The starting design is an antibody Fv that sits across two helical stretches of its target, the FDX-ACB domain of the chloroplast phenylalanine--tRNA ligase beta subunit from Gracilaria tenuistipitata var. liui.

Target sequence: SSYPSLTRDISLTVKNSCTISFIKARILSYENNLIESIEVFNYYKDKSINAFYNVGLRIVYRAHNRTLNYSDINRIDQEIDDLLNEYKL

Starting design: VH: QVQLVQSGAEVKKPGASVKVSCKASGYTSTYVAIEWVRQAPRQGLEWMGEILLSDGNPRLNQKFKDRVTMTRDTSTSTVYMELSSLRSEDTAVYYCARYNGRRGLDYWGQGTLVTVSS VL: DIVMTQTPLSLSVTPGQPASISCRSSQSLLGTSGKNFLYWYLHKPGQPPQLLIYEASNRASGVPDRFSGSGSGTDFTLKISRVEAEDVGVYYCMQTFKSPPTFGGGTKVEIK

Predicted complex (target, then binder):
Amino acid sequence: SSYPSLTRDISLTVKNSCTISFIKARILSYENNLIESIEVFNYYKDKSINAFYNVGLRIVYRAHNRTLNYSDINRIDQEIDDLLNEYKL
Amino acid sequence: QVQLVQSGAEVKKPGASVKVSCKASGYTSTYVAIEWVRQAPRQGLEWMGEILLSDGNPRLNQKFKDRVTMTRDTSTSTVYMELSSLRSEDTAVYYCARYNGRRGLDYWGQGTLVTVSS
Amino acid sequence: DIVMTQTPLSLSVTPGQPASISCRSSQSLLGTSGKNFLYWYLHKPGQPPQLLIYEASNRASGVPDRFSGSGSGTDFTLKISRVEAEDVGVYYCMQTFKSPPTFGGGTKVEIK
Repeated sequence: SSYPSLTRDISLTVKNSCTISFIKARILSYENNLIESIEVFNYYKDKSINAFYNVGLRIVYRAHNRTLNYSDINRIDQEIDDLLNEYKL
Repeated sequence: QVQLVQSGAEVKKPGASVKVSCKASGYTSTYVAIEWVRQAPRQGLEWMGEILLSDGNPRLNQKFKDRVTMTRDTSTSTVYMELSSLRSEDTAVYYCARYNGRRGLDYWGQGTLVTVSS
Repeated sequence: DIVMTQTPLSLSVTPGQPASISCRSSQSLLGTSGKNFLYWYLHKPGQPPQLLIYEASNRASGVPDRFSGSGSGTDFTLKISRVEAEDVGVYYCMQTFKSPPTFGGGTKVEIK
């Protein structure tokens, strides 16, 4: 696509039973017409806490037919946050 | 025409293991999760766990984590659920189902009856 | 785990009459997006469960319009405007808001 992308960063505290690969797959399976890629930009696990980890994900949005603005993706962002609720601590 | 076709019924003795297969066809997405749900006689539905076809990384219900193994074979688009150390209360119909991120469990296999009896 | 409670446990319905099934969750299933992570299934004898309603109120493909879902948060209802013979079976609600996904105990619908 020749149209510009928009990015959104989300931060999650995630149960150790759930891998980053699984989270990315779940987001991409939801509704992915606008999601170009999901990148890990941050990872943190406190060694004193074995139940969870923290991860930052960068979601790159791009439409094939127009320029997106942040209001275009705010609804999808909230839906993704809700979708991921099942995996959060 | 998404289809999930499961292996046939099984009769097992207590202490044995059973491995049920679920072959998925009629779709092209690699991000598909296959869910396993069982129903014991006169009981409701119980989620056992799930596996992604894309990376084979299962998430298991803690109730079963020590007895359930889930694997996949991407070349045949087949997932397997193996339940070990079988008990009579494991007698149930075992279903695989496709997880759709919006629609939940939208397509189900035909079910596999596993009977555990001495 | 989120407990899902269905009422009634069974219904005996004259053909052509309405039916109503209630599902209550121990925690809210309403996301910040405004969507409810609540699903309805019909388990007919001899068949696997069939998805009827997703996100509390959306009919799945191929489901007749006599089925409707409503409710939000912790209280949800499935209505059948006119029950037909093919609607016989056990109806289940399910949540996917918190892991593990959990189902209601079921409501058996029979024809008088």

Residues are numbered sequentially along each chain. Heavy CDR-H2 gathers around target F22, with heavy E50 forming a salt bridge to target R26, while CDR-H3 reaches target Y30 and E31. The light chain covers the other stretch, with CDR-L1 hydrogen bonding to target D82 and CDR-L3 meeting target N85 and E86.

Nothing here is measured: the structures and binding effects are computed, and are best taken as educated guesses. Each round compares one substitution with the best design so far, the incumbent.

Q: Is the light S99->N variant a poorer binder than the starting design?

A: No, it is predicted to be equivalent. This CDR-L3 serine only grazes target K15 and E86, and asparagine grazes E86 alone. Exchanging small polar residues at the fringe seems to matter little, and the starting design remains the incumbent.

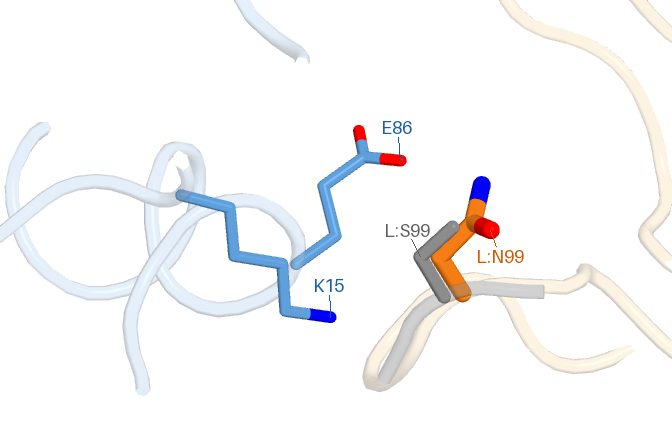
Light S99->N, with the old side chain in gray, the new one in orange, and target K15 and E86 in blue. Only one of the repeated predictions is pictured each time, with dashes for its possible hydrogen bonds; the discussion ignores those that don't recur across predictions.

Q: Does light F97->W undermine what the incumbent does well?

A: No, the prediction is that it builds on it. In CDR-L3, phenylalanine rests against target N85 and makes backbone hydrogen bonds with N85 and E86. Tryptophan keeps the N85 contacts, drops the E86 bond and also reaches target D82. Its larger ring plausibly helps by covering more of the helix. Light W97 is carried forward.

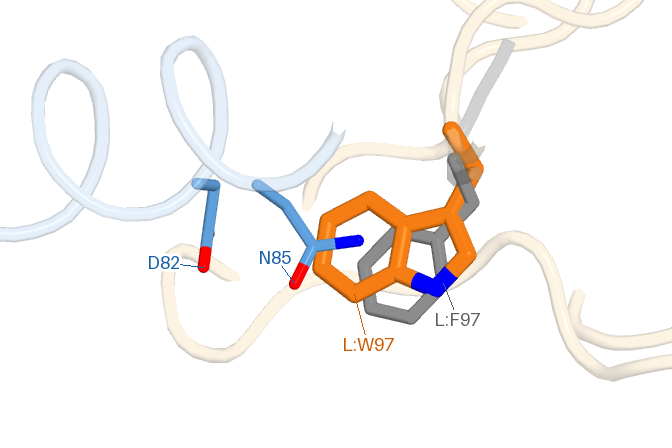
Light F97->W beside target D82 and N85.

Q: Does light W97->N confer improved recognition of the target?

A: No, predicted recognition worsens. Asparagine makes a main-chain hydrogen bond with target E86 but gives up the contacts with target D82 and N85. That bond apparently cannot replace the broad ring, so tryptophan stays.

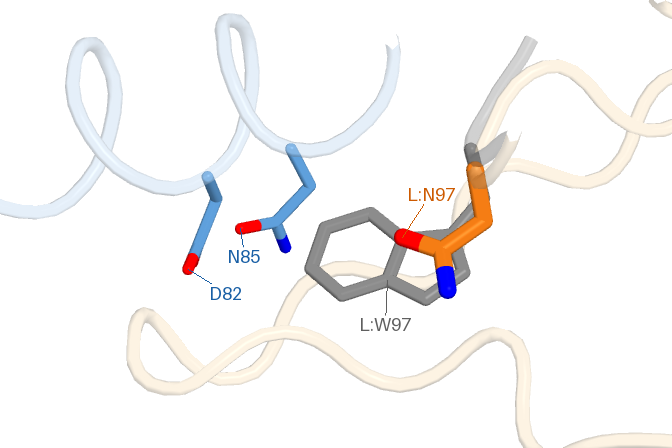
Light W97->N beside target D82 and N85.

Q: True or false: heavy D55->K would cost the binder some of its binding.

A: False; modelled binding is retained. The CDR-H2 aspartate hydrogen bonds to target T19 and lies against target S21, whereas lysine finds no lasting partner. Since even a charge reversal is tolerated, those contacts probably contribute little. The incumbent stands.

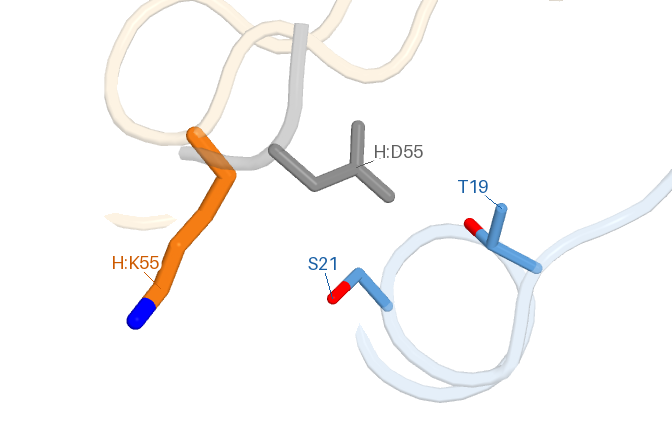
Heavy D55->K with target T19 and S21.

Q: What would you expect from light S33->R?

A: Expect roughly unchanged binding. Arginine loses the serine's side-chain hydrogen bond to target D82, but keeps the backbone bond and still lies along target Q78 and E79. An extra positive charge beside this acidic patch brings no evident net gain, and serine stays.

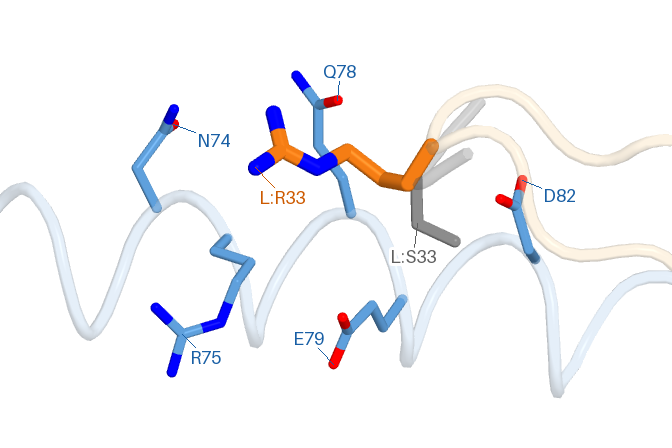
Light S33->R with target N74, R75, Q78, E79 and D82.

Q: Is the heavy Y31->H variant a poorer binder than the incumbent?

A: No, it is computed to be about equal. The CDR-H1 tyrosine touches target A25, while histidine touches target L28, a turn along the helix. One small contact seems to stand in for another, and the incumbent is unchanged.

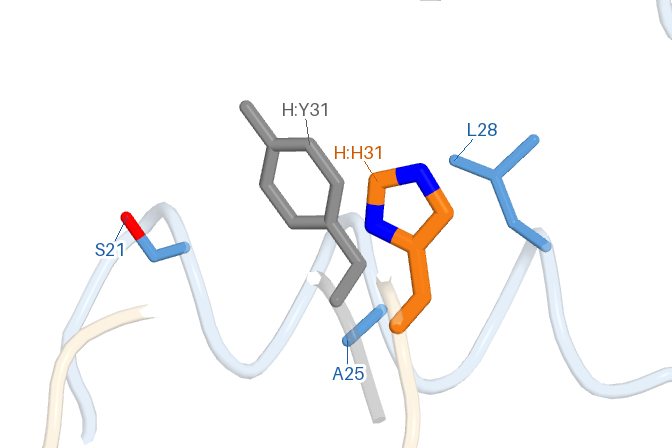
Heavy Y31->H with target S21, A25 and L28.

Q: Does light W97->S undermine the incumbent's hold on the target?

A: Yes, it undermines the predicted binding. Where tryptophan spans target D82 and N85, serine merely brushes target E86. Heavy CDR-H3 also rearranges its contacts with target E31, but the loss shared with asparagine points to the missing ring. Tryptophan is kept.

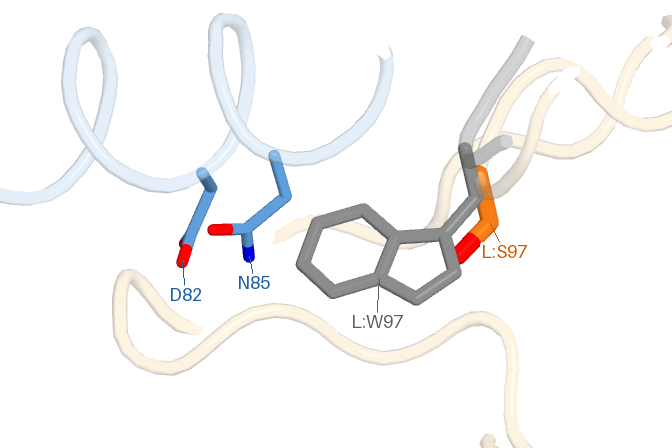
Light W97->S beside target D82 and N85.

Q: Does light G31->H improve recognition of the target?

A: No, recognition is predicted to be far worse. This CDR-L1 glycine makes only glancing contact with target D82, and the histidine variant cannot be placed reliably, so there are no new contacts to interpret. Perhaps the loop needs glycine's small size or backbone freedom to present its neighbours to D82. Glycine stays.

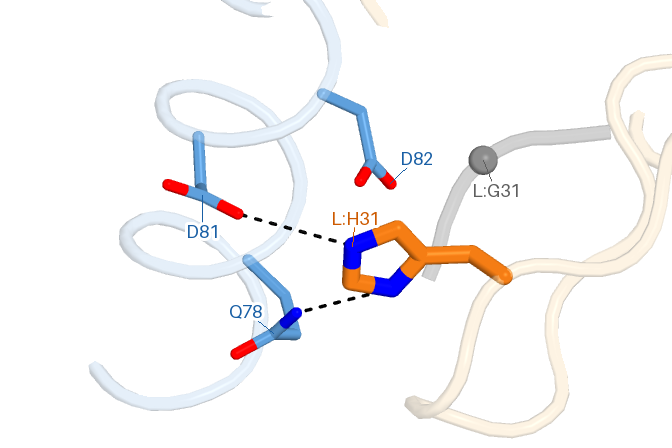
Light G31->H with target Q78, D81 and D82.

Q: True or false: light T32->Y would cost the design some binding.

A: False; binding is expected to hold. Threonine hydrogen bonds to target D82 through both backbone and side chain, and tyrosine keeps only the backbone bond. As at neighbouring light S33, the side-chain bond looks dispensable on its own. The incumbent stands.

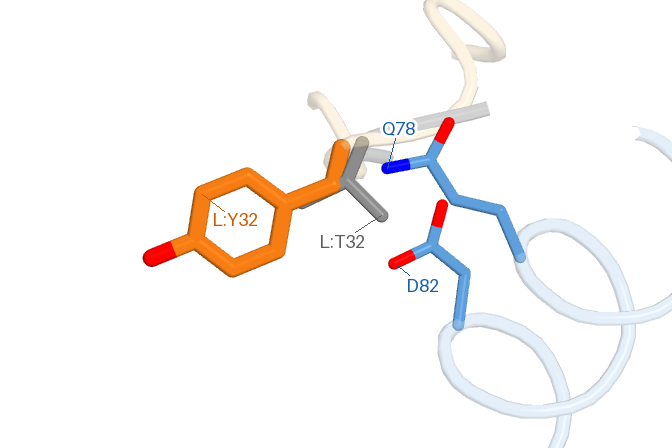
Light T32->Y with target Q78 and D82.

Q: What would you expect if heavy E50->Y were applied?

A: Expect much weaker binding. Glutamate touches target F22 and pairs its charge with target R26. Tyrosine touches both and adds a hydrogen bond to target Y87, but it cannot form the salt bridge. Nearby, heavy L52 and N57 lose contacts with target S21 and T19, respectively. The lost charge pair is the likely cause, perhaps compounded by crowding, and glutamate is kept.

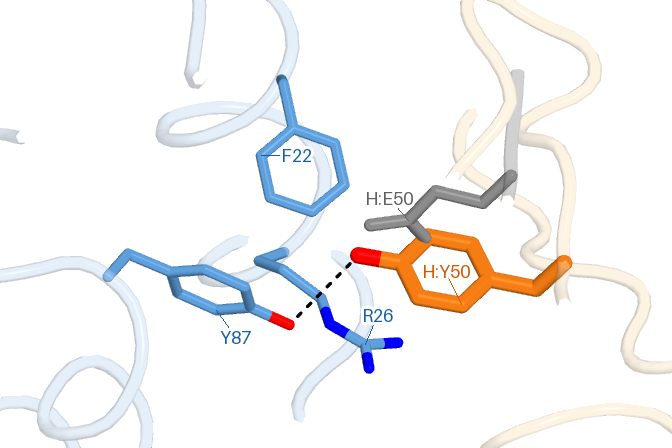
Heavy E50->Y among target F22, R26 and Y87.

Q: Is the heavy P58->A variant a poorer binder than the incumbent?

A: No, it is predicted to be a better one. Proline and alanine alike only skim target F22, and heavy L52 loses its contact with target A25, so the contacts do not explain the gain. Removing proline's constraint may let CDR-H2 settle more comfortably. Heavy A58 joins light W97 in the incumbent.

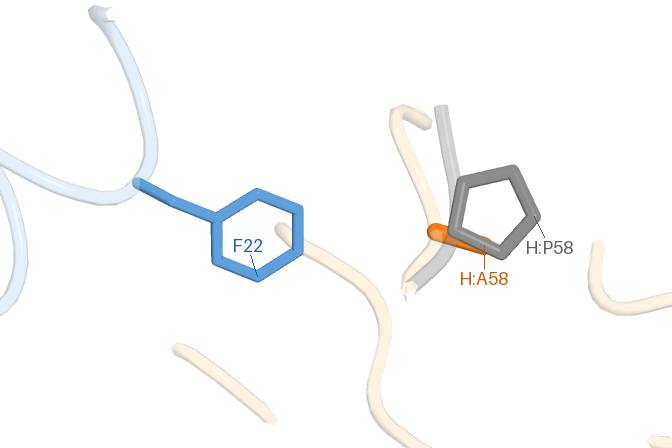
Heavy P58->A near target F22.

Q: Does light W97->M undermine what the incumbent does well?

A: Yes, modelled binding suffers. Like asparagine, methionine makes a main-chain bond with target E86 while losing target D82 and N85. A flexible hydrophobic chain seems a poor substitute for a flat, rigid ring, so tryptophan remains.

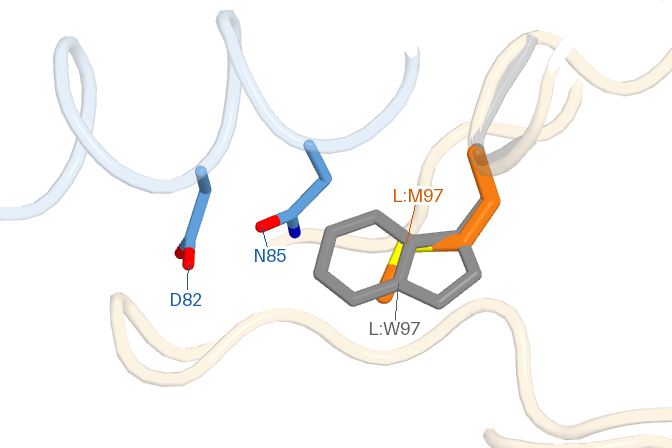
Light W97->M beside target D82 and N85.

Q: Does light T96->L confer improved recognition?

A: Yes, predicted recognition improves. Either residue at this CDR-L3 position has only marginal contact with target E86. The differences appear in the other chain: heavy Y99 gains a hydrogen bond to target R26 and heavy L52 regains target A25, while heavy G101 loses its bonds to target S29. Leucine may therefore act indirectly, by adjusting how the loops sit together. Light L96 is carried forward.

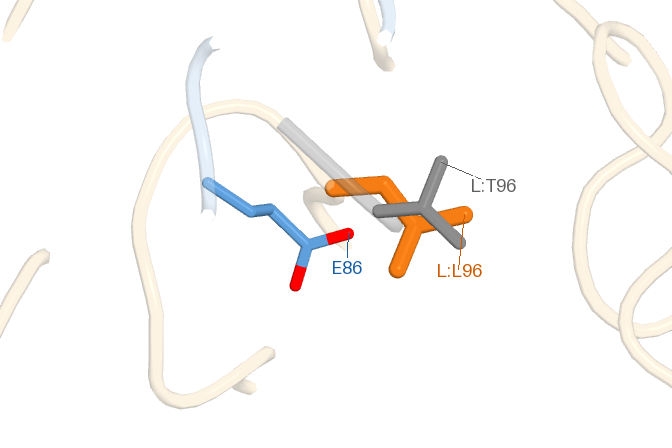
Light T96->L near target E86.

Q: True or false: light P101->D would cost the binder some of its binding.

A: True; a great deal of predicted binding is lost. The CDR-L3 proline hardly meets target E86, but aspartate puts a negative charge close to it. Heavy E50 also loses a hydrogen bond to target Y87, and a new salt bridge from heavy E35 to target R26 does not compensate. Repulsion is a plausible cause, as is the loss of proline's shaping of the loop. Proline stays.

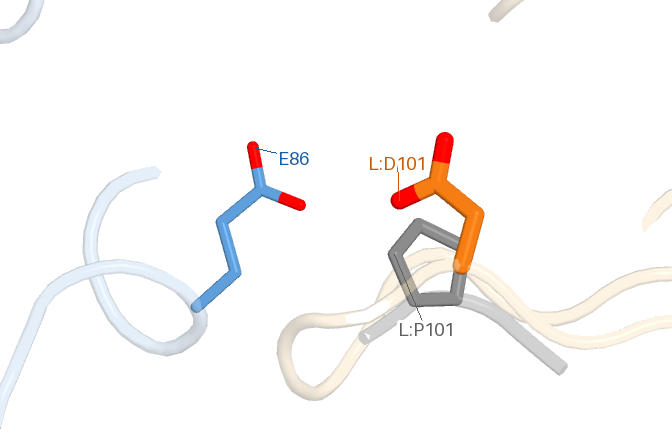
Light P101->D near target E86.

Q: What would you expect from heavy R59->P?

A: Expect weaker binding, most likely. The long CDR-H2 arginine lies against target C18, F22 and Y87, while proline reaches only the first two. Neighbouring contacts shift, and heavy Y99 loses its hydrogen bond to target R26. Shorter reach and a constrained backbone could both contribute. Arginine is kept.

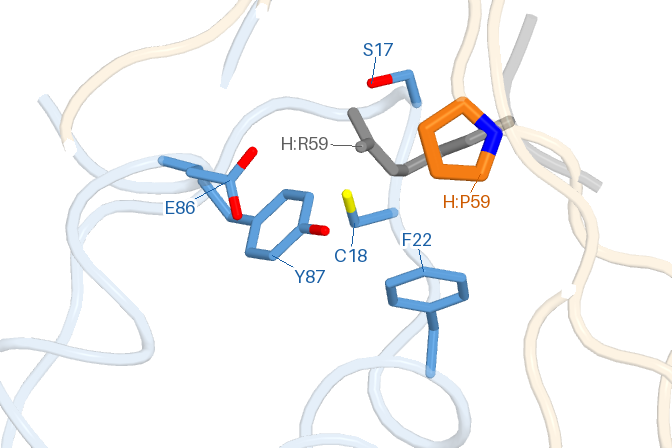
Heavy R59->P with target S17, C18, F22, E86 and Y87.

The best design of the series carries light F97->W / heavy P58->A / light T96->L, and its predicted binding ranks far above that of the start.

Final design: VH: QVQLVQSGAEVKKPGASVKVSCKASGYTSTYVAIEWVRQAPRQGLEWMGEILLSDGNARLNQKFKDRVTMTRDTSTSTVYMELSSLRSEDTAVYYCARYNGRRGLDYWGQGTLVTVSS VL: DIVMTQTPLSLSVTPGQPASISCRSSQSLLGTSGKNFLYWYLHKPGQPPQLLIYEASNRASGVPDRFSGSGSGTDFTLKISRVEAEDVGVYYCMQLWKSPPTFGGGTKVEIK

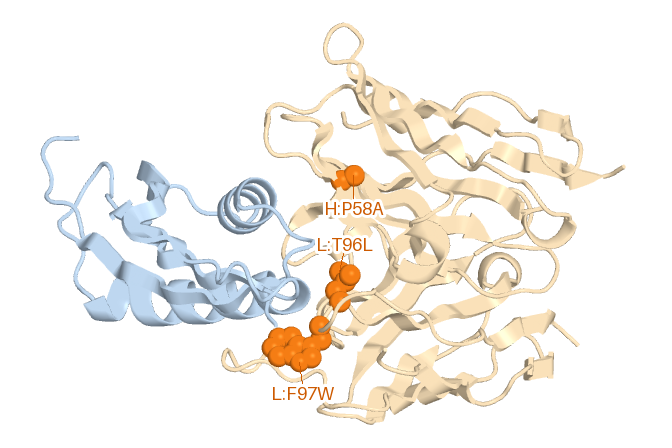
The final complex, with the target in pale blue, the binder in pale orange, and the side chains that differ from the start as orange spheres.

The predictions favor a binder that holds both helical stretches. Around target F22 and R26, they favor an acidic side chain at heavy 50 for the salt bridge and a long one at heavy 59 that reaches target Y87, with heavy L52 and Y99 completing the patch. Across target D82 and N85, they favor the broad ring of tryptophan at light 97, alongside backbone hydrogen bonds to D82 from light 32 and 33.

Residues with little direct contact matter too: the preferred set is glycine at light 31, leucine at light 96, proline at light 101 and alanine at heavy 58. Heavy 31 and 55 and light 32, 33 and 99 each tolerate the one alternative tried. The predictions argue against smaller side chains at light 97, bulk at light 31, an aromatic in place of the heavy 50 acid, proline at heavy 58 or 59, and a negative charge at light 101 beside target E86.